A lone arginine sits among the aspartates and glutamates on one face of the target, a MIP18 family-like domain-containing protein. That acidic face, built mostly of β-strands, was the site for the nanobody followed here. All structures and effects described came from a structure prediction model rather than from measurement, and real binding may differ.

The target sequence: MAEITKEQVLKVLERVNDPELRVNIVDLGLVYDVEITEDNNVGIDMTLTYPGCPIGPLIQMQVEAALKSIPGVNQVDVRFVWDPPWTPDRMSERLKKARQMGLI

The starting nanobody: EVQLVESGGGLVQPGGSLTLSCAASGFTISNFRMAWYRQAPGKKRELVAYIWDTDITNYMKSVKGRFTISRDNAKNSVYLQMNSLRAEDTAVYYCAASRTLKRVDYWGQGTLVTVSS

Co-folded model of the target and the binder:
Amino acid sequence: MAEITKEQVLKVLERVNDPELRVNIVDLGLVYDVEITEDNNVGIDMTLTYPGCPIGPLIQMQVEAALKSIPGVNQVDVRFVWDPPWTPDRMSERLKKARQMGLI
Amino acid sequence: EVQLVESGGGLVQPGGSLTLSCAASGFTISNFRMAWYRQAPGKKRELVAYIWDTDITNYMKSVKGRFTISRDNAKNSVYLQMNSLRAEDTAVYYCAASRTLKRVDYWGQGTLVTVSS
Repeated sequence: MAEITKEQVLKVLERVNDPELRVNIVDLGLVYDVEITEDNNVGIDMTLTYPGCPIGPLIQMQVEAALKSIPGVNQVDVRFVWDPPWTPDRMSERLKKARQMGLI
Repeated sequence: EVQLVESGGGLVQPGGSLTLSCAASGFTISNFRMAWYRQAPGKKRELVAYIWDTDITNYMKSVKGRFTISRDNAKNSVYLQMNSLRAEDTAVYYCAASRTLKRVDYWGQGTLVTVSS
């Protein structure tokens, strides 16, 4: 469809997990910014829980595949960014609450 | 010392054309998202066009179809072709470089474009 939203992008990205933490990258706070052009190109700035993580290329590939699954998406640009560095405070409130309660 | 140096500004009649150039030194633009901004007197600086490191472009609505942003990584330069210029295009134009989608890391000094009959 011609109208791709940031919310749709984030919902699709919830399907991509950090395999070590077994938590999706959106709840982990790894997605820093989303940009969608008028021509339905999608740009993603994201990070990893630490630099040099060897699973980075796998996560990037999964993010690209997830975005390409959205009807109407044209080109996808995913970039790893390291400033600011990721900290646990970036986790979603649901994830933080679950950790505080001992559920994960 | 990082520099972005704009050139090609000047006085032009409505309907005319100009090409702005931005030469980068002290870094290579190949991994940067490059952009042109402009600021008219008494107005806030506004994004005009950007081009990502993957050559994906985007334009503000008022310039789409009239302006073309391009990059030449071999010359470490970015360009803005401006056609069908209007009085409201009068502004100081700034080249910008960003490593991220939202934050500008480096700014040029600007080049003045005046569109006047």

Residues are numbered sequentially along each chain, not by an antibody scheme. Each mutant was made from the best design so far, called the baseline, and compared with it.

The first change was D53E, in the binder's CDR2. D53 formed a salt bridge with the target's arginine, R79, while lying near the like charge of target D77. With the starting design as the baseline, D53E lowered predicted affinity. The mutant could not be placed reliably on the target, so its contacts were unknown. Glutamate keeps the charge but reaches farther, which may have upset the balance of attraction and repulsion in this setting.

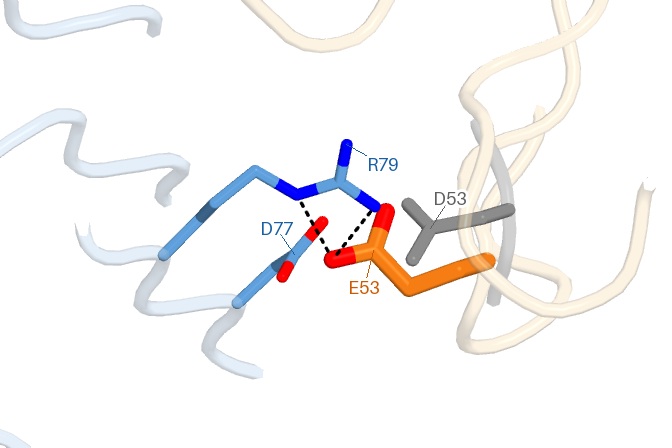
D53E beside target D77 and R79, with the old side chain in gray, the new one in orange and target residues in blue. These views use one predicted model apiece and draw its polar contacts as dashes; the text counts only contacts that most of the models share.

Y50F removed the hydroxyl from a CDR2 tyrosine that hydrogen-bonded to target E35 and rested against E35 and T37. With this change applied, contact with the target was expected to weaken. No dependable pose emerged. One possibility is that a bulky ring beside a carboxylate was a poor neighbor once it had no hydrogen bond to offer.

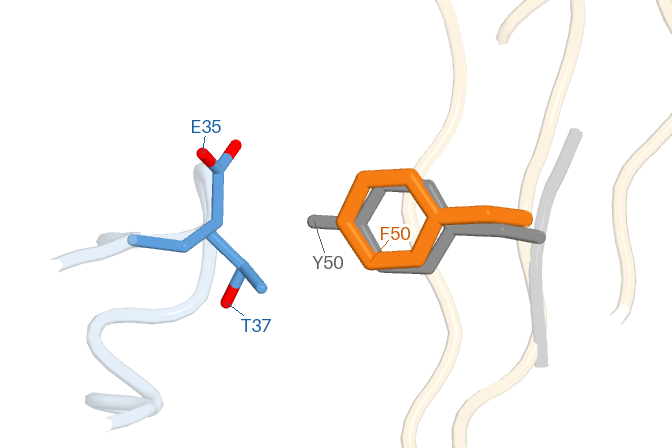
Y50F with target E35 and T37.

The next mutant combined D53E with R99W and K102R in CDR3. Binder D53 paired with target R79, R99 made a backbone hydrogen bond to that same arginine, and K102 lay against target D33 while forming a salt bridge with E35. This mutant's modelled grip was far looser than before. Its position on the target was uncertain, and although D53E had already cost something alone, the larger loss could not be assigned to any one change.

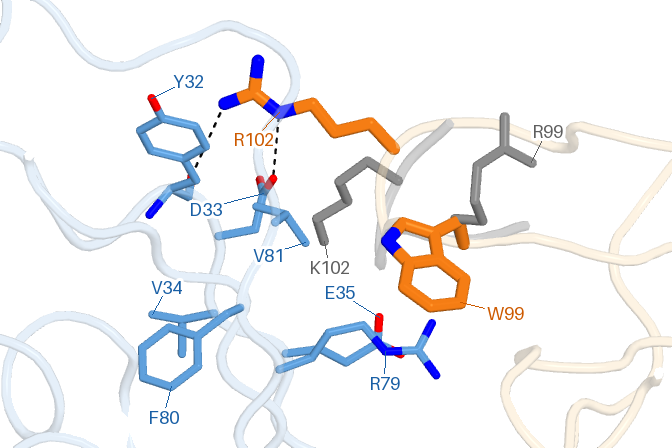
K102R and R99W with target Y32 to E35 and R79 to V81.

W52Q, R99F and K102D were also tried together. W52, in CDR2, spread across target E35, T37, V42, G43 and D77, while binder R99 and K102 held target R79 and E35 respectively. The model expected binding to fall steeply, and it offered no trustworthy complex. Losing the broad indole ring and putting an acid near target E35 were both plausible causes, but this mutant could not separate them.

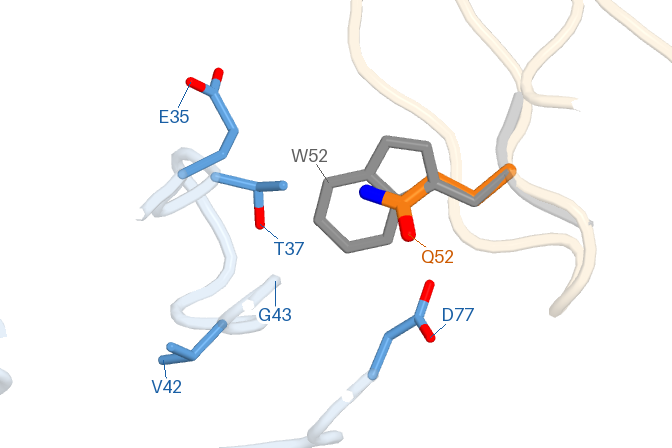
W52Q laid onto the baseline pose, with target E35, T37, V42, G43 and D77.

D53R reversed the charge of the binder aspartate that sat near target D77 and paired with R79. The change was predicted to be strongly unfavorable for binding. With no reliable pose, the reason could only be inferred: whatever an arginine might gain from D77, it would give up the salt bridge and face the positive charge of R79.

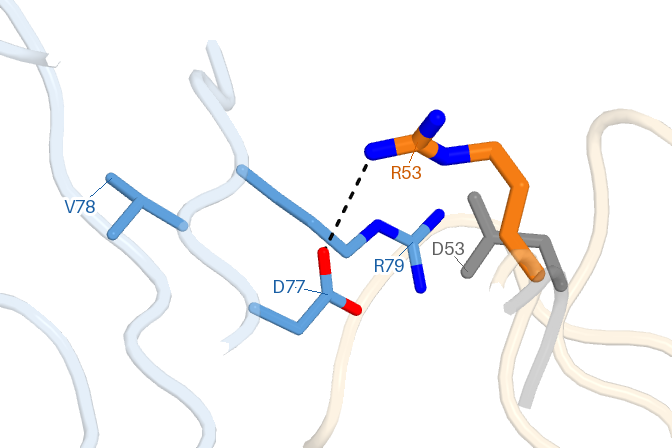
D53R with target D77, V78 and R79.

One position along CDR2, T54H replaced a threonine that only grazed target D77. The computed strength of binding shrank sharply. The histidine's contacts could not be established, and so faint an original contact hardly explained the loss. Perhaps the loop needed a small polar residue here and had no room for a ring.

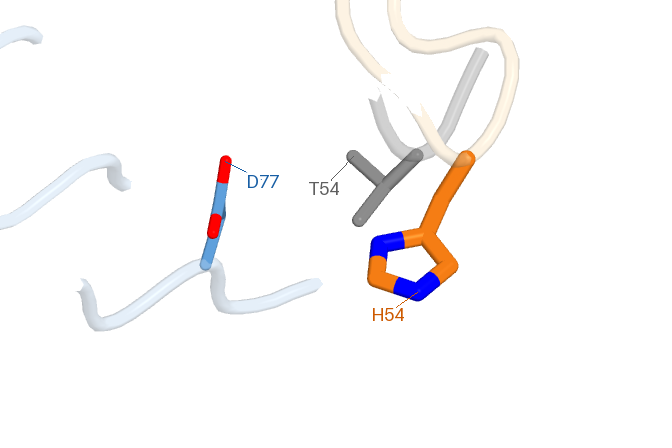
T54H laid onto the baseline pose, next to target D77.

W52S exchanged the binder tryptophan covering target E35, T37, V42, G43 and D77 for a small serine. Against the baseline, it greatly lowered predicted affinity. The model found no convincing placement, but this time position 52 had been changed alone. A glycine such as target G43 leaves room on a strand's surface for a flat ring, and serine probably left that space unfilled.

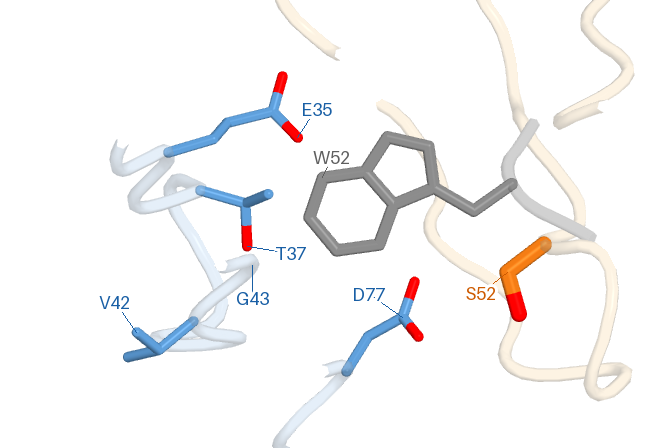
W52S with target E35, T37, V42, G43 and D77.

I56S shortened a CDR2 isoleucine that leaned on target N41 and Q75. Once it was applied, the hold on the target was expected to weaken greatly. No clear binding mode remained. Even polar side chains such as asparagine and glutamine offer surfaces to pack against, and serine was probably too small to cover them.

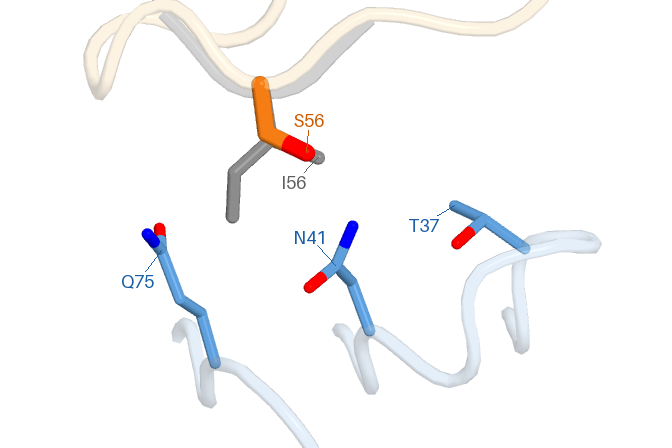
I56S laid onto the baseline pose, with target T37, N41 and Q75.

I56E put a longer, charged side chain in place of the same isoleucine, beside target N41 and Q75. The predicted grip was again far looser than the baseline's, and the pose was unresolved. Glutamate may have been repelled by nearby target D77, but the simplest reading of both mutants was that position 56 needed nonpolar bulk.

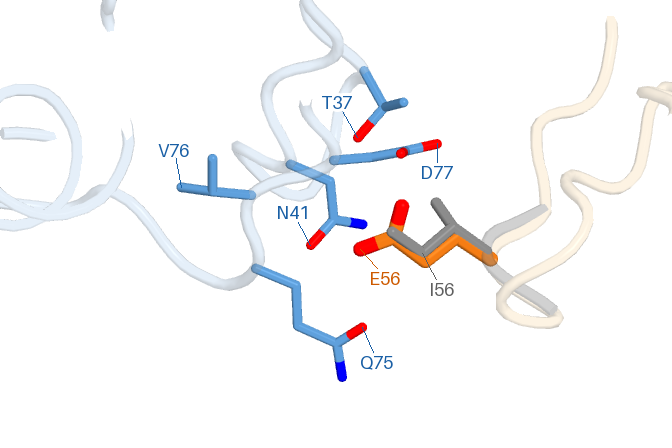
I56E laid onto the baseline pose, with target T37, N41 and Q75 to D77.

D53G, N58Y and R99Y came as a set. Binder D53 and R99 both engaged target R79, by a salt bridge and a backbone hydrogen bond respectively, and N58 in CDR2 rested on target T37. The model expected binding to fall a long way and could not settle on a pose. Glycine necessarily gave up the salt bridge, though either tyrosine might also have contributed. The starting design remained the baseline.

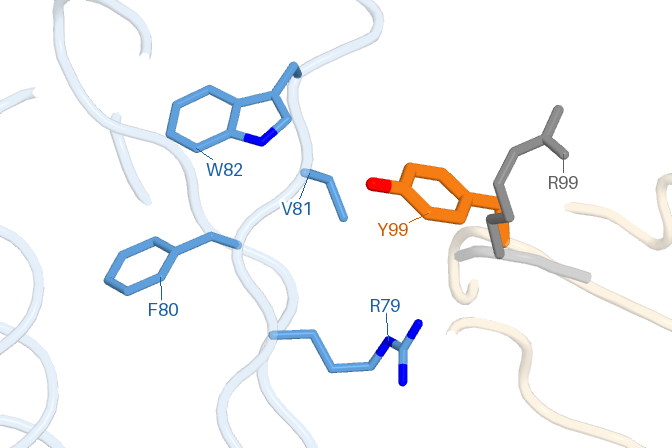
R99Y with target R79, F80, V81 and W82.

Another mutant joined D53E, R99W and T100R. Binder D53 and R99 were again the partners of target R79, while T100, in CDR3, only brushed target D45 and V81. The combination was predicted to be favorable for binding, and it became the baseline.

E53 kept the salt bridge to R79, and W99 kept the backbone hydrogen bond while also packing against that arginine. R100 lay along target Y32 and V81, formed a salt bridge with D33 and hydrogen-bonded to the backbone of D83. Nearby, binder L101 traded contact with target V34 for G43, and binder K102 left D33 and bonded to the backbone of V34. D53E and R99W had fared badly alongside K102R, so the long reach of R100 onto acidic surface was an appealing explanation, though no mutant isolated T100R.

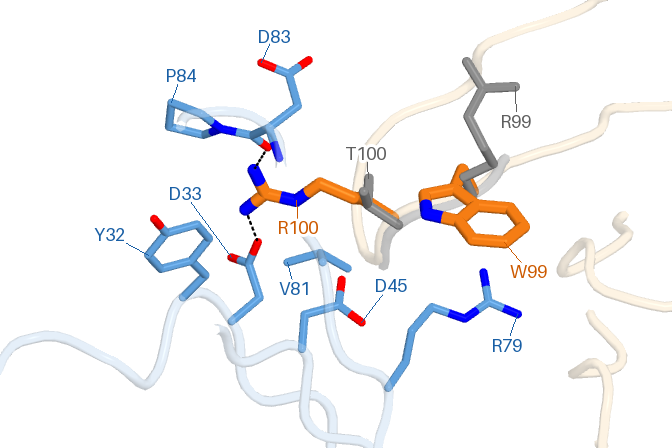
T100R and R99W with target Y32, D33, D45, R79, V81, D83 and P84.

On this new baseline, S98A removed the hydroxyl from a CDR3 serine that had no consistent contact with the target. The predicted strength of binding shrank. The alanine scarcely reached target R79, and elsewhere binder K102 gained packing against target E35 while binder T54 lost a hydrogen bond to target D77. The effect was probably indirect, with serine helping to hold the binding loops in shape.

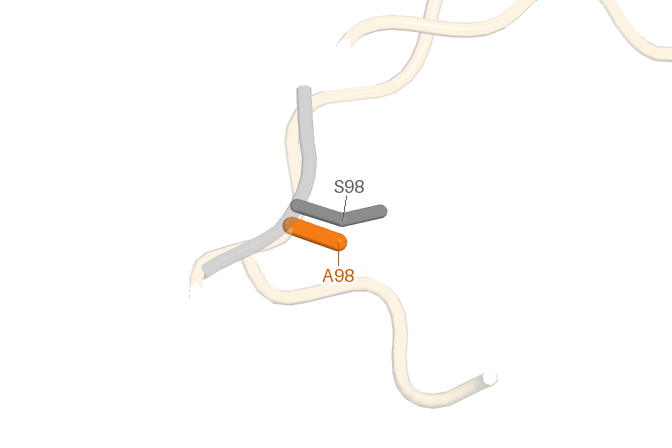
S98A, with no target residue close enough to be drawn.

L101R placed a charge in the middle of CDR3. The leucine nestled among target D33, E35, G43, I44 and D45, and made a backbone hydrogen bond to D45. Relative to the baseline, the change lowered modelled affinity.

The arginine kept the backbone bond and formed salt bridges with target E35, D45 and D77, but no longer packed against D33 or I44. Binder R33 lost its salt bridge to D45 and its packing on R79, pairing with E35 instead, and binder W52 gained contacts with E35 and N41. The new arginine seems to have competed with R33 for the same acids while giving up the leucine's fit. New salt bridges have to be weighed against what they displace.

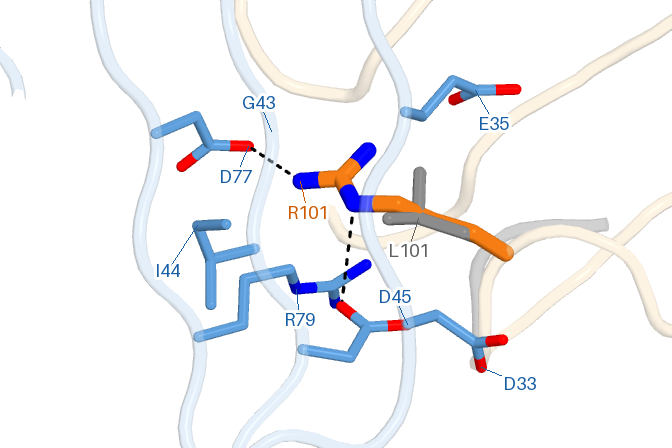
L101R with target D33, E35, G43, I44, D45, D77 and R79.

Y59R altered a CDR2 tyrosine in only glancing contact with target E38. With it in place, the hold on the target was expected to persist about unchanged, and the baseline was kept. R59 formed a salt bridge with target D39, but the binder's framework residue K64 lost its own bridge to that aspartate. One positive partner had apparently just replaced another.

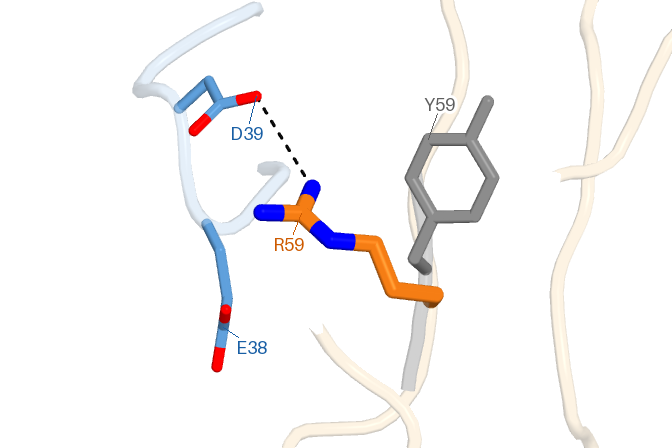
Y59R with target E38 and D39.

In CDR1, N31D introduced an acid where asparagine made a backbone hydrogen bond to target R79. The mutant's predicted grip was neither appreciably tighter nor looser, so it was not carried forward. D31 kept that bond without forming a salt bridge, and binder E53 gained packing against R79. A contact made through the backbone probably cared little which of these similar side chains was attached.

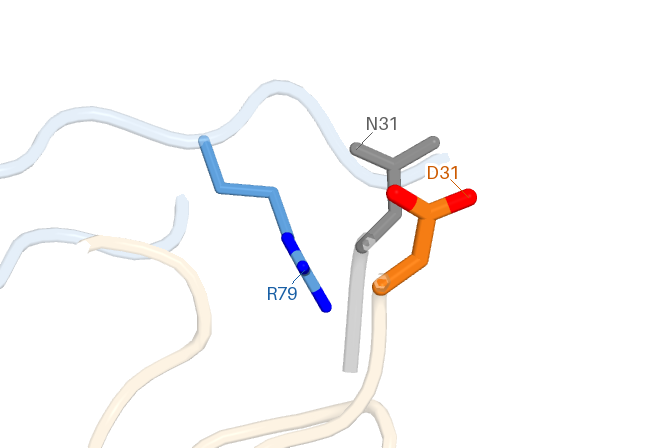
N31D with target R79.

W99Y swapped aromatic residues in CDR3, where tryptophan packed against target R79 and made a backbone hydrogen bond to it. The model expected binding to hold at about the same level, and W99 stayed. Tyrosine preserved both interactions, and binder E53 again gained packing against R79. Either flat ring seemed able to serve, in keeping with the general tendency of aromatic faces to lie against arginine.

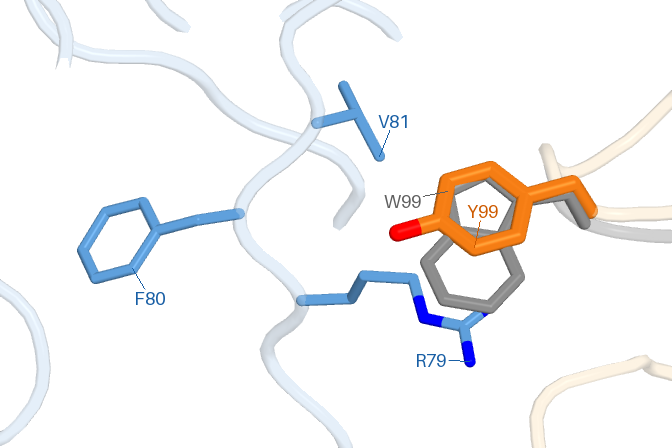
W99Y with target R79, F80 and V81.

R100N shortened and neutralized the binder arginine that lay on target Y32 and V81, paired with D33 and bonded to the backbone of D83. It was computed to be highly unfavorable for binding, and no credible pose survived. Asparagine presumably lacked both the reach and the charge for those contacts. This supported the idea that the baseline relied on R100.

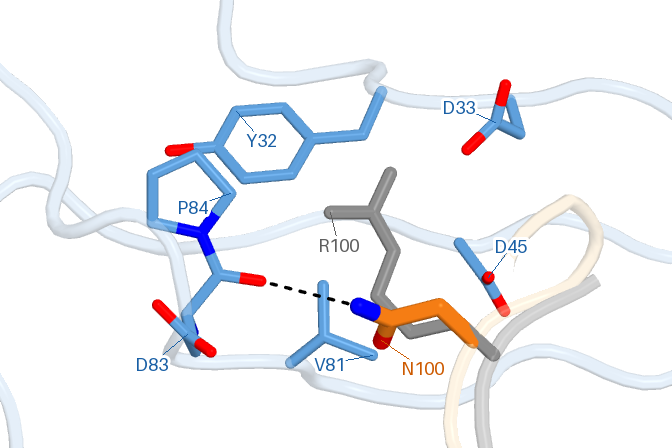
R100N with target Y32, D33, D45, V81, D83 and P84.

F32W enlarged a CDR1 phenylalanine that only skimmed target R79. The predicted strength of binding grew, and the mutant became the baseline. W32 made no lasting contact with the target, so the contacts did not explain the gain. The larger ring may have supported the binding loops from within the nanobody.

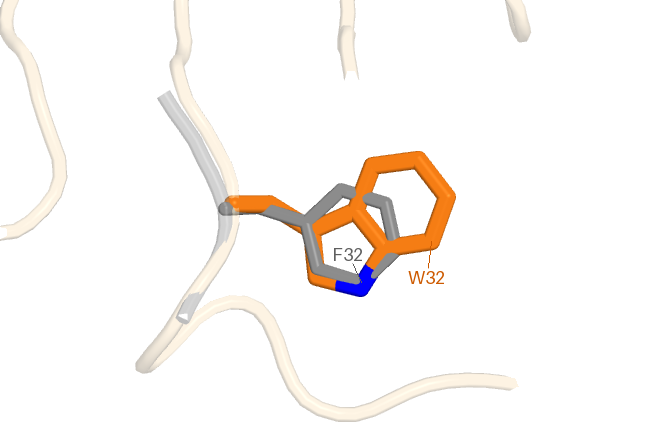
F32W, with no target residue near enough to be shown.

Y50N replaced the CDR2 tyrosine that hydrogen-bonded to target E35 and packed against E35 and T37. With the F32W design as the baseline, it raised predicted affinity and was kept.

N50 itself had no regular contact with the target, but the interface around it shifted. Binder W52 lost its packing on target E35 and gained N41, binder T57 made a backbone hydrogen bond to N41, and binder E53 packed against R79. Binder N58 and K64 both gave up bonds to target E38. Removing the ring may have let CDR2 settle toward N41. That would also fit Y50F, which kept the bulk without the hydrogen bond, although it was tried on an earlier baseline.

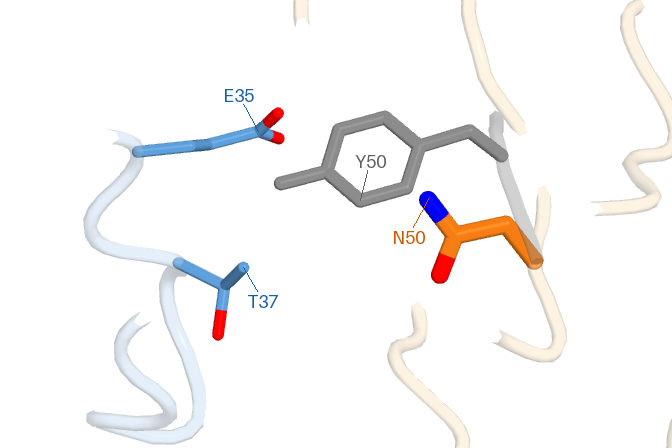
Y50N with target E35 and T37.

This mutant was the best design overall, carrying F32W, Y50N, D53E, R99W and T100R. It was predicted to bind far better than the starting nanobody, and its interface was modelled with confidence.

The final sequence: EVQLVESGGGLVQPGGSLTLSCAASGFTISNWRMAWYRQAPGKKRELVANIWETDITNYMKSVKGRFTISRDNAKNSVYLQMNSLRAEDTAVYYCAASWRLKRVDYWGQGTLVTVSS

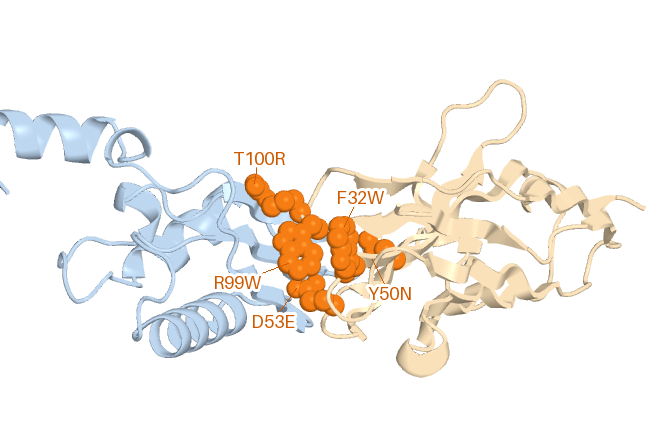
The whole final complex, with the target in pale blue, the binder in pale orange and the side chains that differ from the start as orange spheres.

The predictions favored a binder that met this acidic face with well-placed positive charges and close nonpolar packing. In CDR3, that meant a long, positive arginine at 100, reaching target Y32, D33, D45, V81 and D83, a leucine at 101 over target G43 to D45, and a lysine retained at 102 beside target V34 and E35. In CDR2, it meant a broad aromatic ring at 52 over target V42 and G43, a small hydrogen-bonding threonine at 54 by target D77, and nonpolar bulk at 56 against target N41 and Q75. Target R79 was best flanked by an acid at binder position 53 and an aromatic ring at 99, either tryptophan or tyrosine, while binder R33, never varied, paired with target D45 and D77. Away from direct contact, the model preferred tryptophan at 32, asparagine at 50 and serine at 98.

The predictions argued against shrinking binder positions 52, 56 or 100, and against an acid at 56, arginine at 53, histidine at 54 or phenylalanine at 50. Nor did they reward positive charge everywhere: arginine at 59 or 101, facing acids that already had partners, brought no expected gain at the first position and a loss at the second.